Target, an N-acetyltransferase from Phyllobacteriaceae: MKLRPATAEDARLLFDWRNEPLTRAMSVSTEPVTWEAHLQWLSARLARPEPGLYICEDNGSARGMVRIDDDQISYSIDLNFRGKGAATRMLMLARHHFGPKRARIKRSNEASAKAAMKAGHTVEYIKD

Starting design, a 63-residue minibinder: QRTPEQQERSDEIFDEVLDAAEERKAGEITEEELQEIVEALLAGENFSEATLQFFLEMVRAFL

Computed backbone of the complex, before any changes:
């Protein structure tokens, strides 16, 4: 399992993860995004000196993404790889690379909160 | 703080420690076998005290 910087070649993968219904339901923003809006966001993100956007790979396959915004961490896991401690493992790897971060998590998302705390991140609860 | 090579090596150890901890949680190995595996993995490396503490905390998180 490793974290690599995201590139423009990840645009479709990140788009599909962002718009996956279960991912949307557990995210801060629940609205789907258009392909055009996603490309504009990704282009602007990658143009930063420190994009802070990473793909989590395991056995050569993309499993999820990690986004670092200063002291904050956001993440998503591909639907096919959810469960079996996948979120905890990815968040521990992120802590290994970047140190502990703050994760903003909906109060109803107990699994995400437990995973972040187990990985050694701080949880900031937000409204559902 | 870590070079790319050091980070890649520590990520390989991360995967092996994680696999061992999951085998222990599943009851496939004993706690003693887990300790032996982890000790062997870490002893082969020149990790900082902070990195050693990270791996020990990681093992405890999965037990």
């Amino acid at each position: 399992m490793k974290l690599r910087p995201a590139t423009a070649e990840d645009a479709r993968l990140l788009f599909d993860w962002r718009n996956e219904p279960l991912t949307r339901a557990m995210s801060v923003s629940t609205e789907p995004v258009t392909w055009e809006a996603h490309l504009q966001w990704l282009s602007a993100r990658l143009a930063r000196p420190e994009p802070g956007l990473y793909i989590c790979e395991d056995n050569g396959s993309a499993r999820g993404m990690v986004r670092i915004d200063d002291d904050q961490i956001s993440y998503s896991i591909d639907l096919n790889f959810r469960g079996k401690g996948a979120a905890t493992r990815m968040l521990m790897l992120a802590r290994h690379h970047f140190g502990p971060k703050r994760a903003r998590i909906k109060r109803s998302n107990e699994a995400s909160a437990k995973a972040a705390m187990k990985a050694g991140h701080t949880v900031e609860y937000i409204k559902d | 703080q870590r070079t790319p090579e050091q980070q890649e090596r520590s990520d390989e150890i991360f995967d092996e420690v994680l696999d061992a901890a999951e085998e222990r949680k599943a009851g496939e190995i004993t706690e003693e076998e887990l300790q032996e595996i982890v000790e062997a993995l870490l002893a082969g490396e020149n990790f900082s005290e902070a990195t050693l503490q990270f791996f020990l905390e990681m093992v405890r998180a999965f037990l």

The site on the target is mostly helical, comprising Thr88, Arg89, Met92, Leu93, Arg95, His96, His97 and Lys118, along with Lys2 in a strand and Met1 and Gly85 in loops. All structures and binding changes here come from a computational model assessing predicted interfaces, and none is measured. Each variant is built on and compared with the baseline, the best design so far. The first baseline is the starting design, which cannot be placed reliably on the target.

## Variant 1: S10E and F14I

Today's mutations are S10E and F14I. Predicted call: the pair reduces binding. Binder helix 1 gains a charge and loses an aromatic ring. The pose is uncertain before and after, so contacts offer no explanation. The baseline stays.

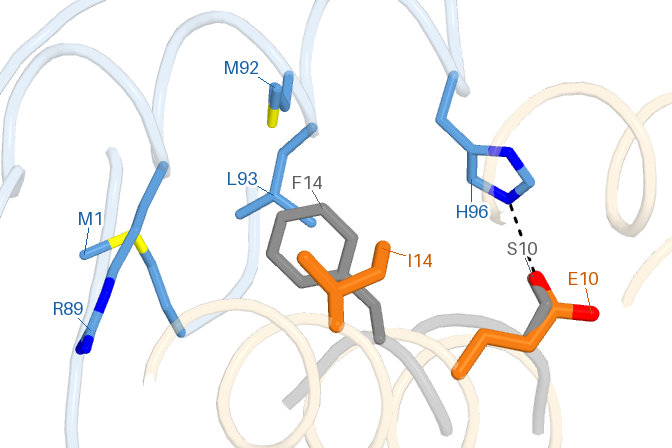
S10E and F14I near target Met1, Arg89, Met92, Leu93 and His96, with old side chains gray, new ones orange and target residues blue. In every panel, a dashed line is a polar contact in that particular model; a bond that most other predictions lack is treated as absent in the text.

## Variant 2: D15L and F54V

Entry D15L with F54V — predicted effect: about neutral for binding. An acid in binder helix 1 turns hydrophobic, and a ring in helix 3 gives way to a small branched side chain. Placement remains unreliable, and neither mutation is kept.

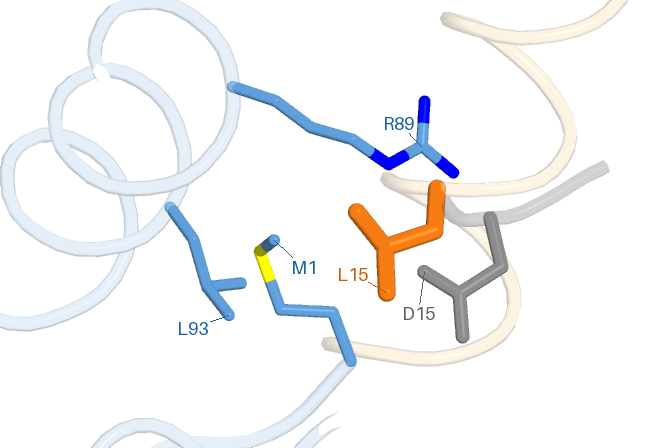
D15L with target Met1, Arg89 and Leu93.

## Variant 3: R2P

Variant R2P has lower predicted target affinity than the baseline. Proline removes a positive charge and restricts the backbone of the binder's N-terminal loop, but without a dependable pose the cause stays open. Arg2 remains.

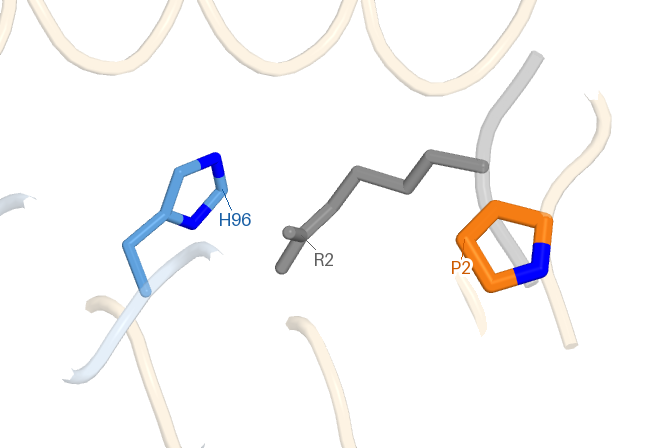
R2P beside target His96.

## Variant 4: D11H and A61Q

Today's pair is D11H and A61Q. Predicted call: it reduces binding. Histidine replaces an acid in binder helix 1, and helix 3 gains a larger polar side chain. Neither design docks convincingly enough to explain the drop. Both mutations are set aside.

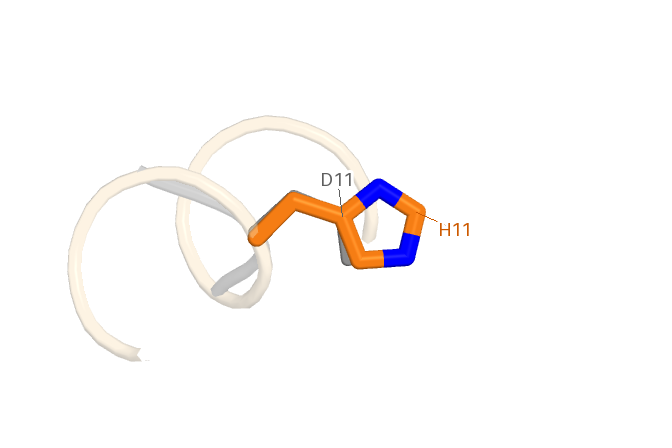
D11H, with the old binder laid onto the new pose and no target residue close enough to draw.

## Variant 5: V17I and F62L

Entry V17I with F62L — predicted effect: strongly favorable for binding. The binder now takes a well-defined pose. Its Leu62, in helix 3, rests against target Met92, while Ile17, in helix 1, makes no consistent target contact. Leucine may fit the methionine better than a rigid ring does, and isoleucine may improve the binder's own packing, but their contributions cannot be separated. Both enter the baseline.

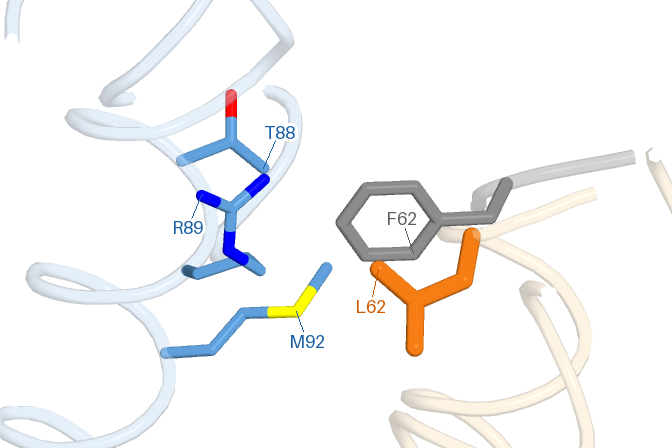
F62L with target Thr88, Arg89 and Met92.

## Variant 6: L56R

Variant L56R has higher predicted target affinity than the baseline. Neither side chain at this position in binder helix 3 holds a contact with the target, so the interface does not explain the gain. An effect on the binder's own surface or fold is possible. Arg56 is carried forward.

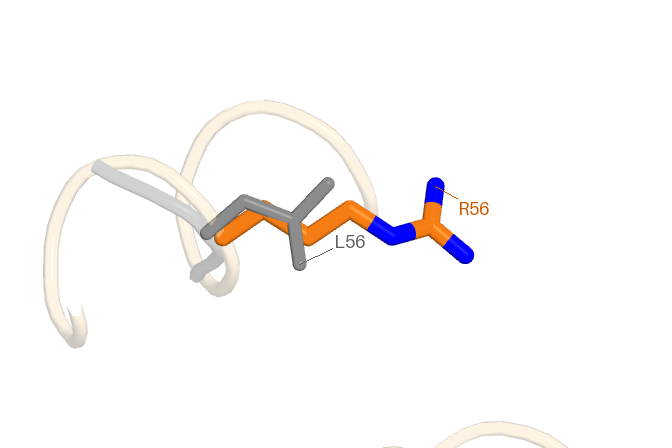
L56R, with no target residue near enough to draw.

## Variant 7: S10E

Today S10E comes alone. Predicted call: it sharply reduces binding. Ser10, in binder helix 1, hydrogen-bonds to target His96, and with glutamate the pose becomes uncertain. The spot probably suits a small hydroxyl better than a long acid, which is also consistent with variant 1. Ser10 stays.

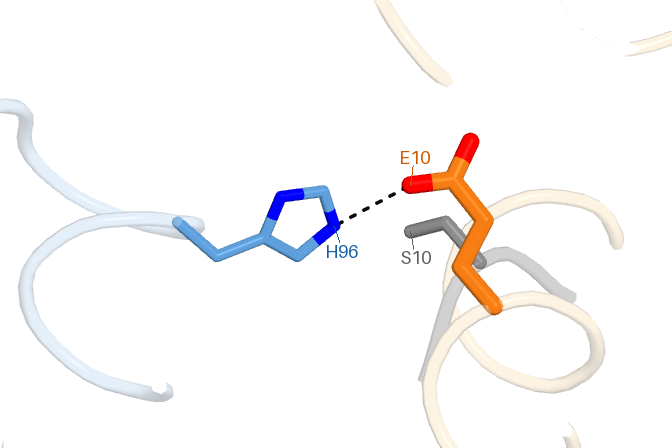
S10E beside target His96.

## Variant 8: Q7L

Entry Q7L — predicted effect: strongly unfavorable for binding. Gln7, in binder helix 1, hydrogen-bonds to target His96 and His97 and lies against the latter. Leucine has no polar group to offer and keeps no lasting target contact, which likely accounts for the loss. The baseline is unchanged.

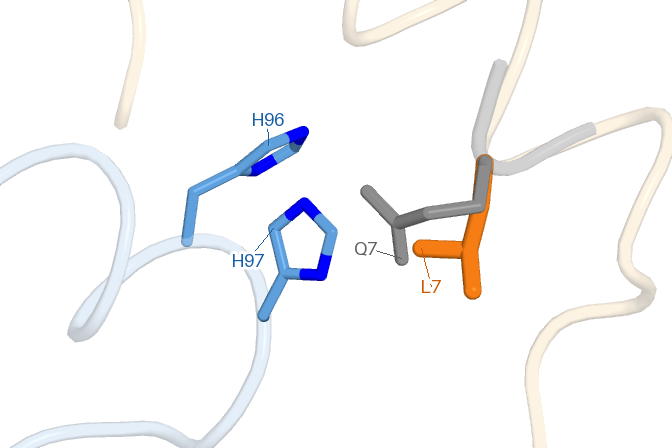
Q7L with target His96 and His97.

## Variant 9: D11E

Variant D11E has far lower predicted target affinity than the baseline. Asp11, in binder helix 1, hydrogen-bonds to target His97, whereas the glutamate version has no reliable placement. The charge is the same and the side chain just one methylene longer, suggesting that reach and geometry matter here. Asp11 is retained.

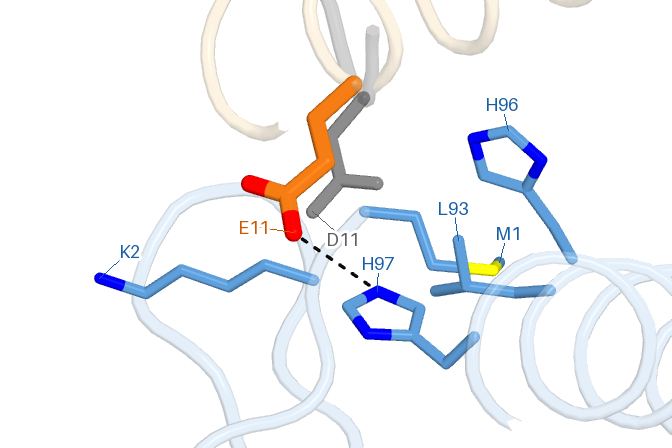
D11E with target Met1, Lys2, Leu93, His96 and His97.

## Variant 10: L62M

Today's mutation is L62M. Predicted call: it greatly reduces binding. Both side chains sit against target Met92 from the end of binder helix 3, so the contacts alone do not explain the difference. Leucine's compact, branched shape may fit more snugly than flexible methionine. Leu62 stays.

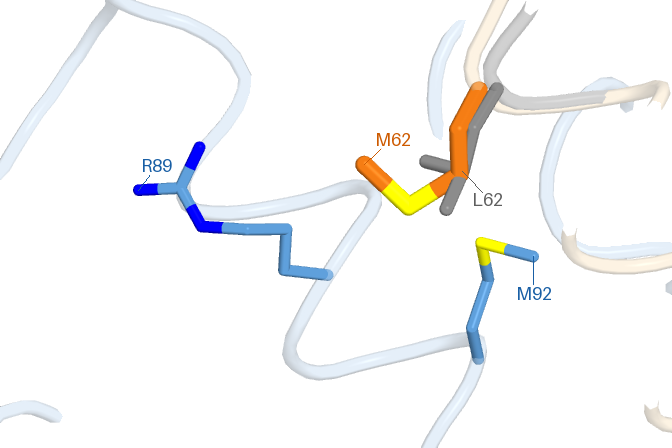
L62M with target Arg89 and Met92.

## Variant 11: F54W

Entry F54W — predicted effect: strongly unfavorable for binding. Phe54, in binder helix 3, lies against target Arg95 and His96, both good partners for an aromatic ring. With tryptophan the pose is no longer trustworthy, perhaps because the larger indole does not fit. Phe54 is kept.

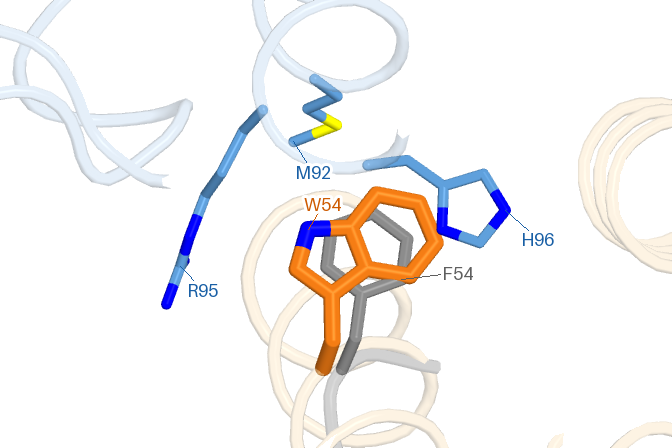
F54W with target Met92, Arg95 and His96.

## Variant 12: F14V and D15I

The variant with F14V and D15I has far lower predicted target affinity than the baseline. In binder helix 1, Phe14 covers target Met1, Met92 and Leu93, while Asp15 touches Met1 and hydrogen-bonds to its backbone. Val14 trades target Met1 for His96. Ile15 meets target Met1, Arg89 and Leu93 but cannot form that hydrogen bond.

The rest of the interface shifts too. Binder Ser10, Asp11 and Leu18 gain packing against target His96, Leu93 and Met92, respectively. Binder Arg2 and Phe55 lose their contacts with target His96, and Leu62 leaves target Met92. The new packing apparently fails to replace what is lost, though neither mutation can be blamed alone. Both are dropped.

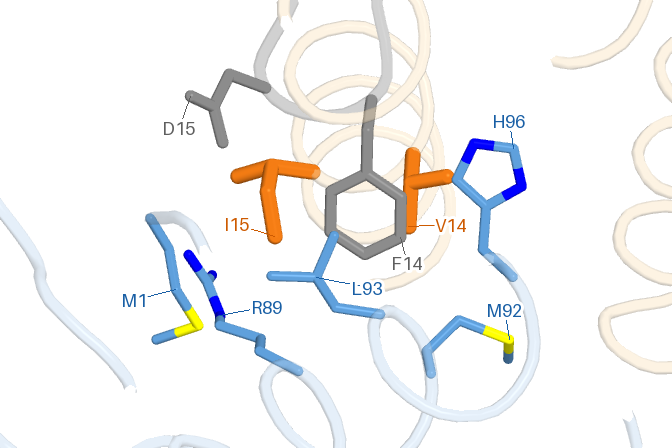
F14V and D15I with target Met1, Arg89, Met92, Leu93 and His96.

## Variant 13: R2H

Today's mutation is R2H. Predicted call: it sharply reduces binding. Arg2 reaches from the binder's opening loop to hydrogen-bond with the backbone of target His96. With histidine, placement is uncertain. Arginine's length and hydrogen-bond donors may be what counts, since proline also fares worse. Arg2 remains.

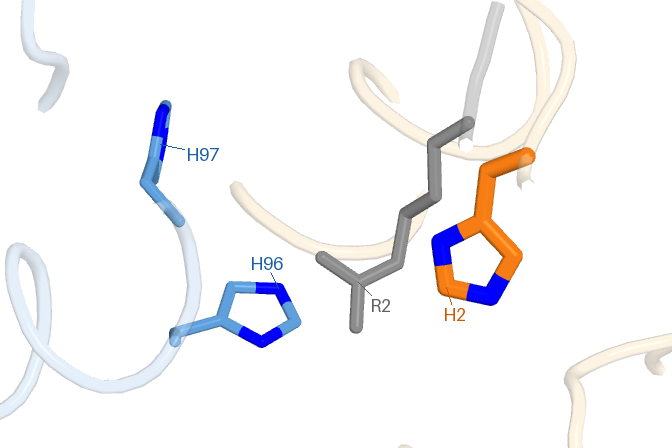
R2H, with the variant laid onto the baseline's pose near target His96 and His97.

## Variant 14: F14V and M58V

Entry F14V with M58V — predicted effect: strongly unfavorable for binding. Binder Phe14 spans the hydrophobic patch of target Met1, Met92 and Leu93, while Met58, in helix 3, only grazes Met92. The double mutant has no dependable pose. Every variant that shrinks Phe14 ranks lower, hinting that the ring matters, but each carries a second mutation. The baseline holds.

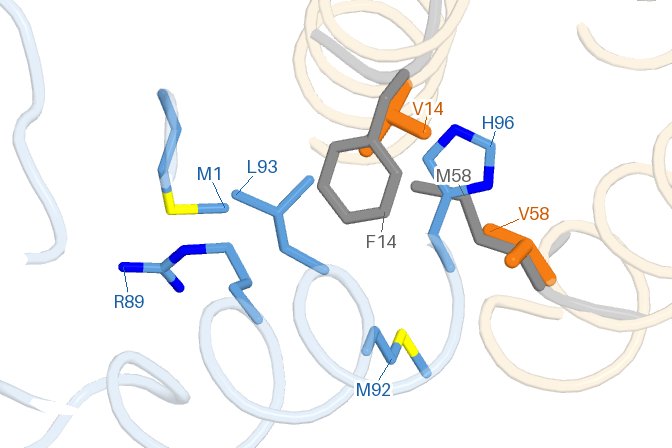
F14V and M58V, with the variant laid onto the baseline's pose near target Met1, Arg89, Met92, Leu93 and His96.

## Variant 15: Q7R and E57D

The variant with Q7R and E57D has far lower predicted target affinity than the baseline. Binder Arg7 keeps none of glutamine's contacts with target His96 and His97, while Asp57, in helix 3, preserves glutamate's salt bridge to target Arg95.

Binder Asp11 switches its hydrogen bond from target His97 to His96. Binder Phe14 and Leu18 pick up target His96 and Met1, respectively, while Phe55 loses His96 and Leu62 loses Met92. Given Q7L, the missing glutamine is the likelier cause, although E57D is not tested alone. Neither is kept.

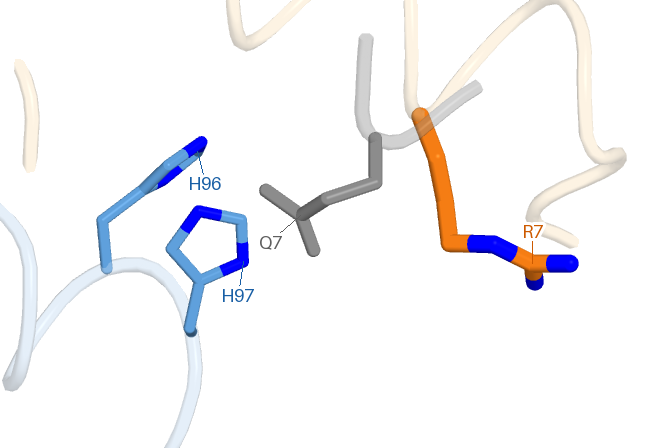
Q7R with target His96 and His97.

## Variant 16: Q7M

Today's mutation is Q7M. Predicted call: it greatly reduces binding. Methionine still lies against target His97, but the hydrogen bonds to both histidines are gone. Binder Met58 and Ala61 settle against target Met92, and Phe55 comes away from target His96. Together with the leucine and arginine results, this suggests that position 7 needs glutamine's amide at just that reach. Gln7 stays.

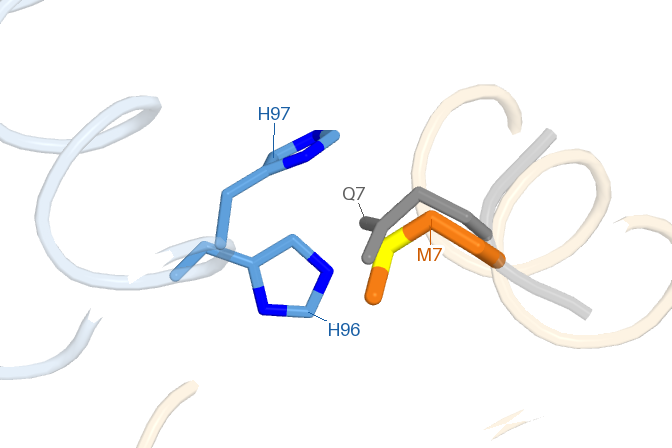
Q7M with target His96 and His97.

## Variant 17: L18W

Entry L18W — predicted effect: strongly favorable for binding. Leu18, in binder helix 1, touches only target Arg89, whereas tryptophan spreads across Thr88, Arg89 and Met92. Target Arg89 also gains packing from binder Phe14 and a salt bridge with binder Asp15.

The broad indole probably buries more surface and helps position that arginine. This seems to outweigh two possible costs: binder Phe55 loses contact with target His96, and binder Lys25 comes near the similarly charged target Lys118. Trp18 joins the baseline.

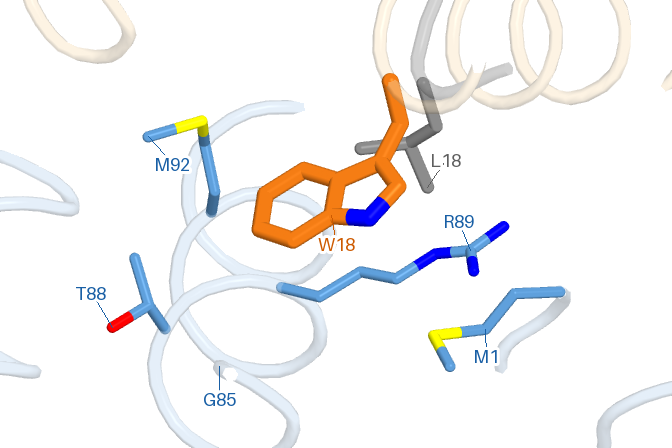
L18W with target Met1, Gly85, Thr88, Arg89 and Met92.

## Final design

The best design overall carries V17I, L18W, L56R and F62L: QRTPEQQERSDEIFDEIWDAAEERKAGEITEEELQEIVEALLAGENFSEATLQFFREMVRALL

Its predicted binding is far better than that of the starting design, and its interface is modelled with confidence.

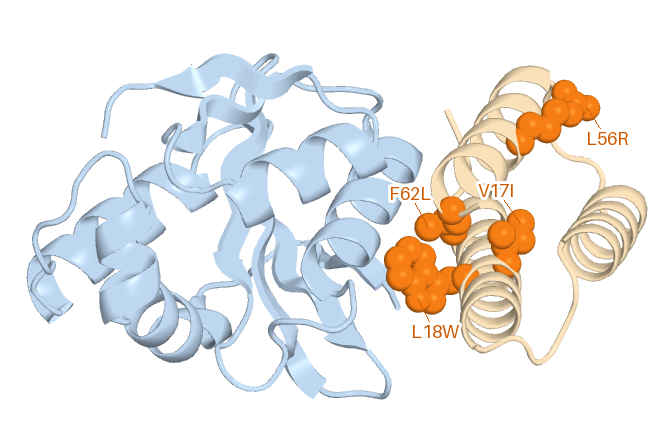
The whole final complex, with the target pale blue, the binder pale orange and the side chains that differ from the start as orange spheres.

## What this target wants

At target His96 and His97, the predictions favor precisely sized polar side chains. Binder Arg2 and Ser10 hydrogen-bond to His96, Asp11 to His97, and Gln7 to both.

Around target Thr88, Arg89, Met92 and Leu93, they favor broad hydrophobic cover from binder Phe14 and Trp18, with Leu62 against Met92. Each of the two target arginines is met by a ring and an acid: Arg89 by binder Trp18 and Asp15, and Arg95 by binder Phe54 and Glu57. Asp15 also holds the backbone of target Met1. The case for Phe14, Asp15 and Glu57 rests on modelled contacts and paired mutations only. Binder Ile17 and Arg56 are retained without steady target contacts, and only Arg56 shows a predicted benefit in isolation.

The predictions argue against replacing the binder's Arg2 or Gln7, lengthening Ser10 or Asp11 to glutamate, enlarging Phe54 to tryptophan, exchanging Leu62 for methionine and, less certainly, shrinking Phe14. Keeping a residue's charge or chemical class is not enough, and added bulk depends on location: tryptophan is favored at binder position 18 and strongly disfavored at 54.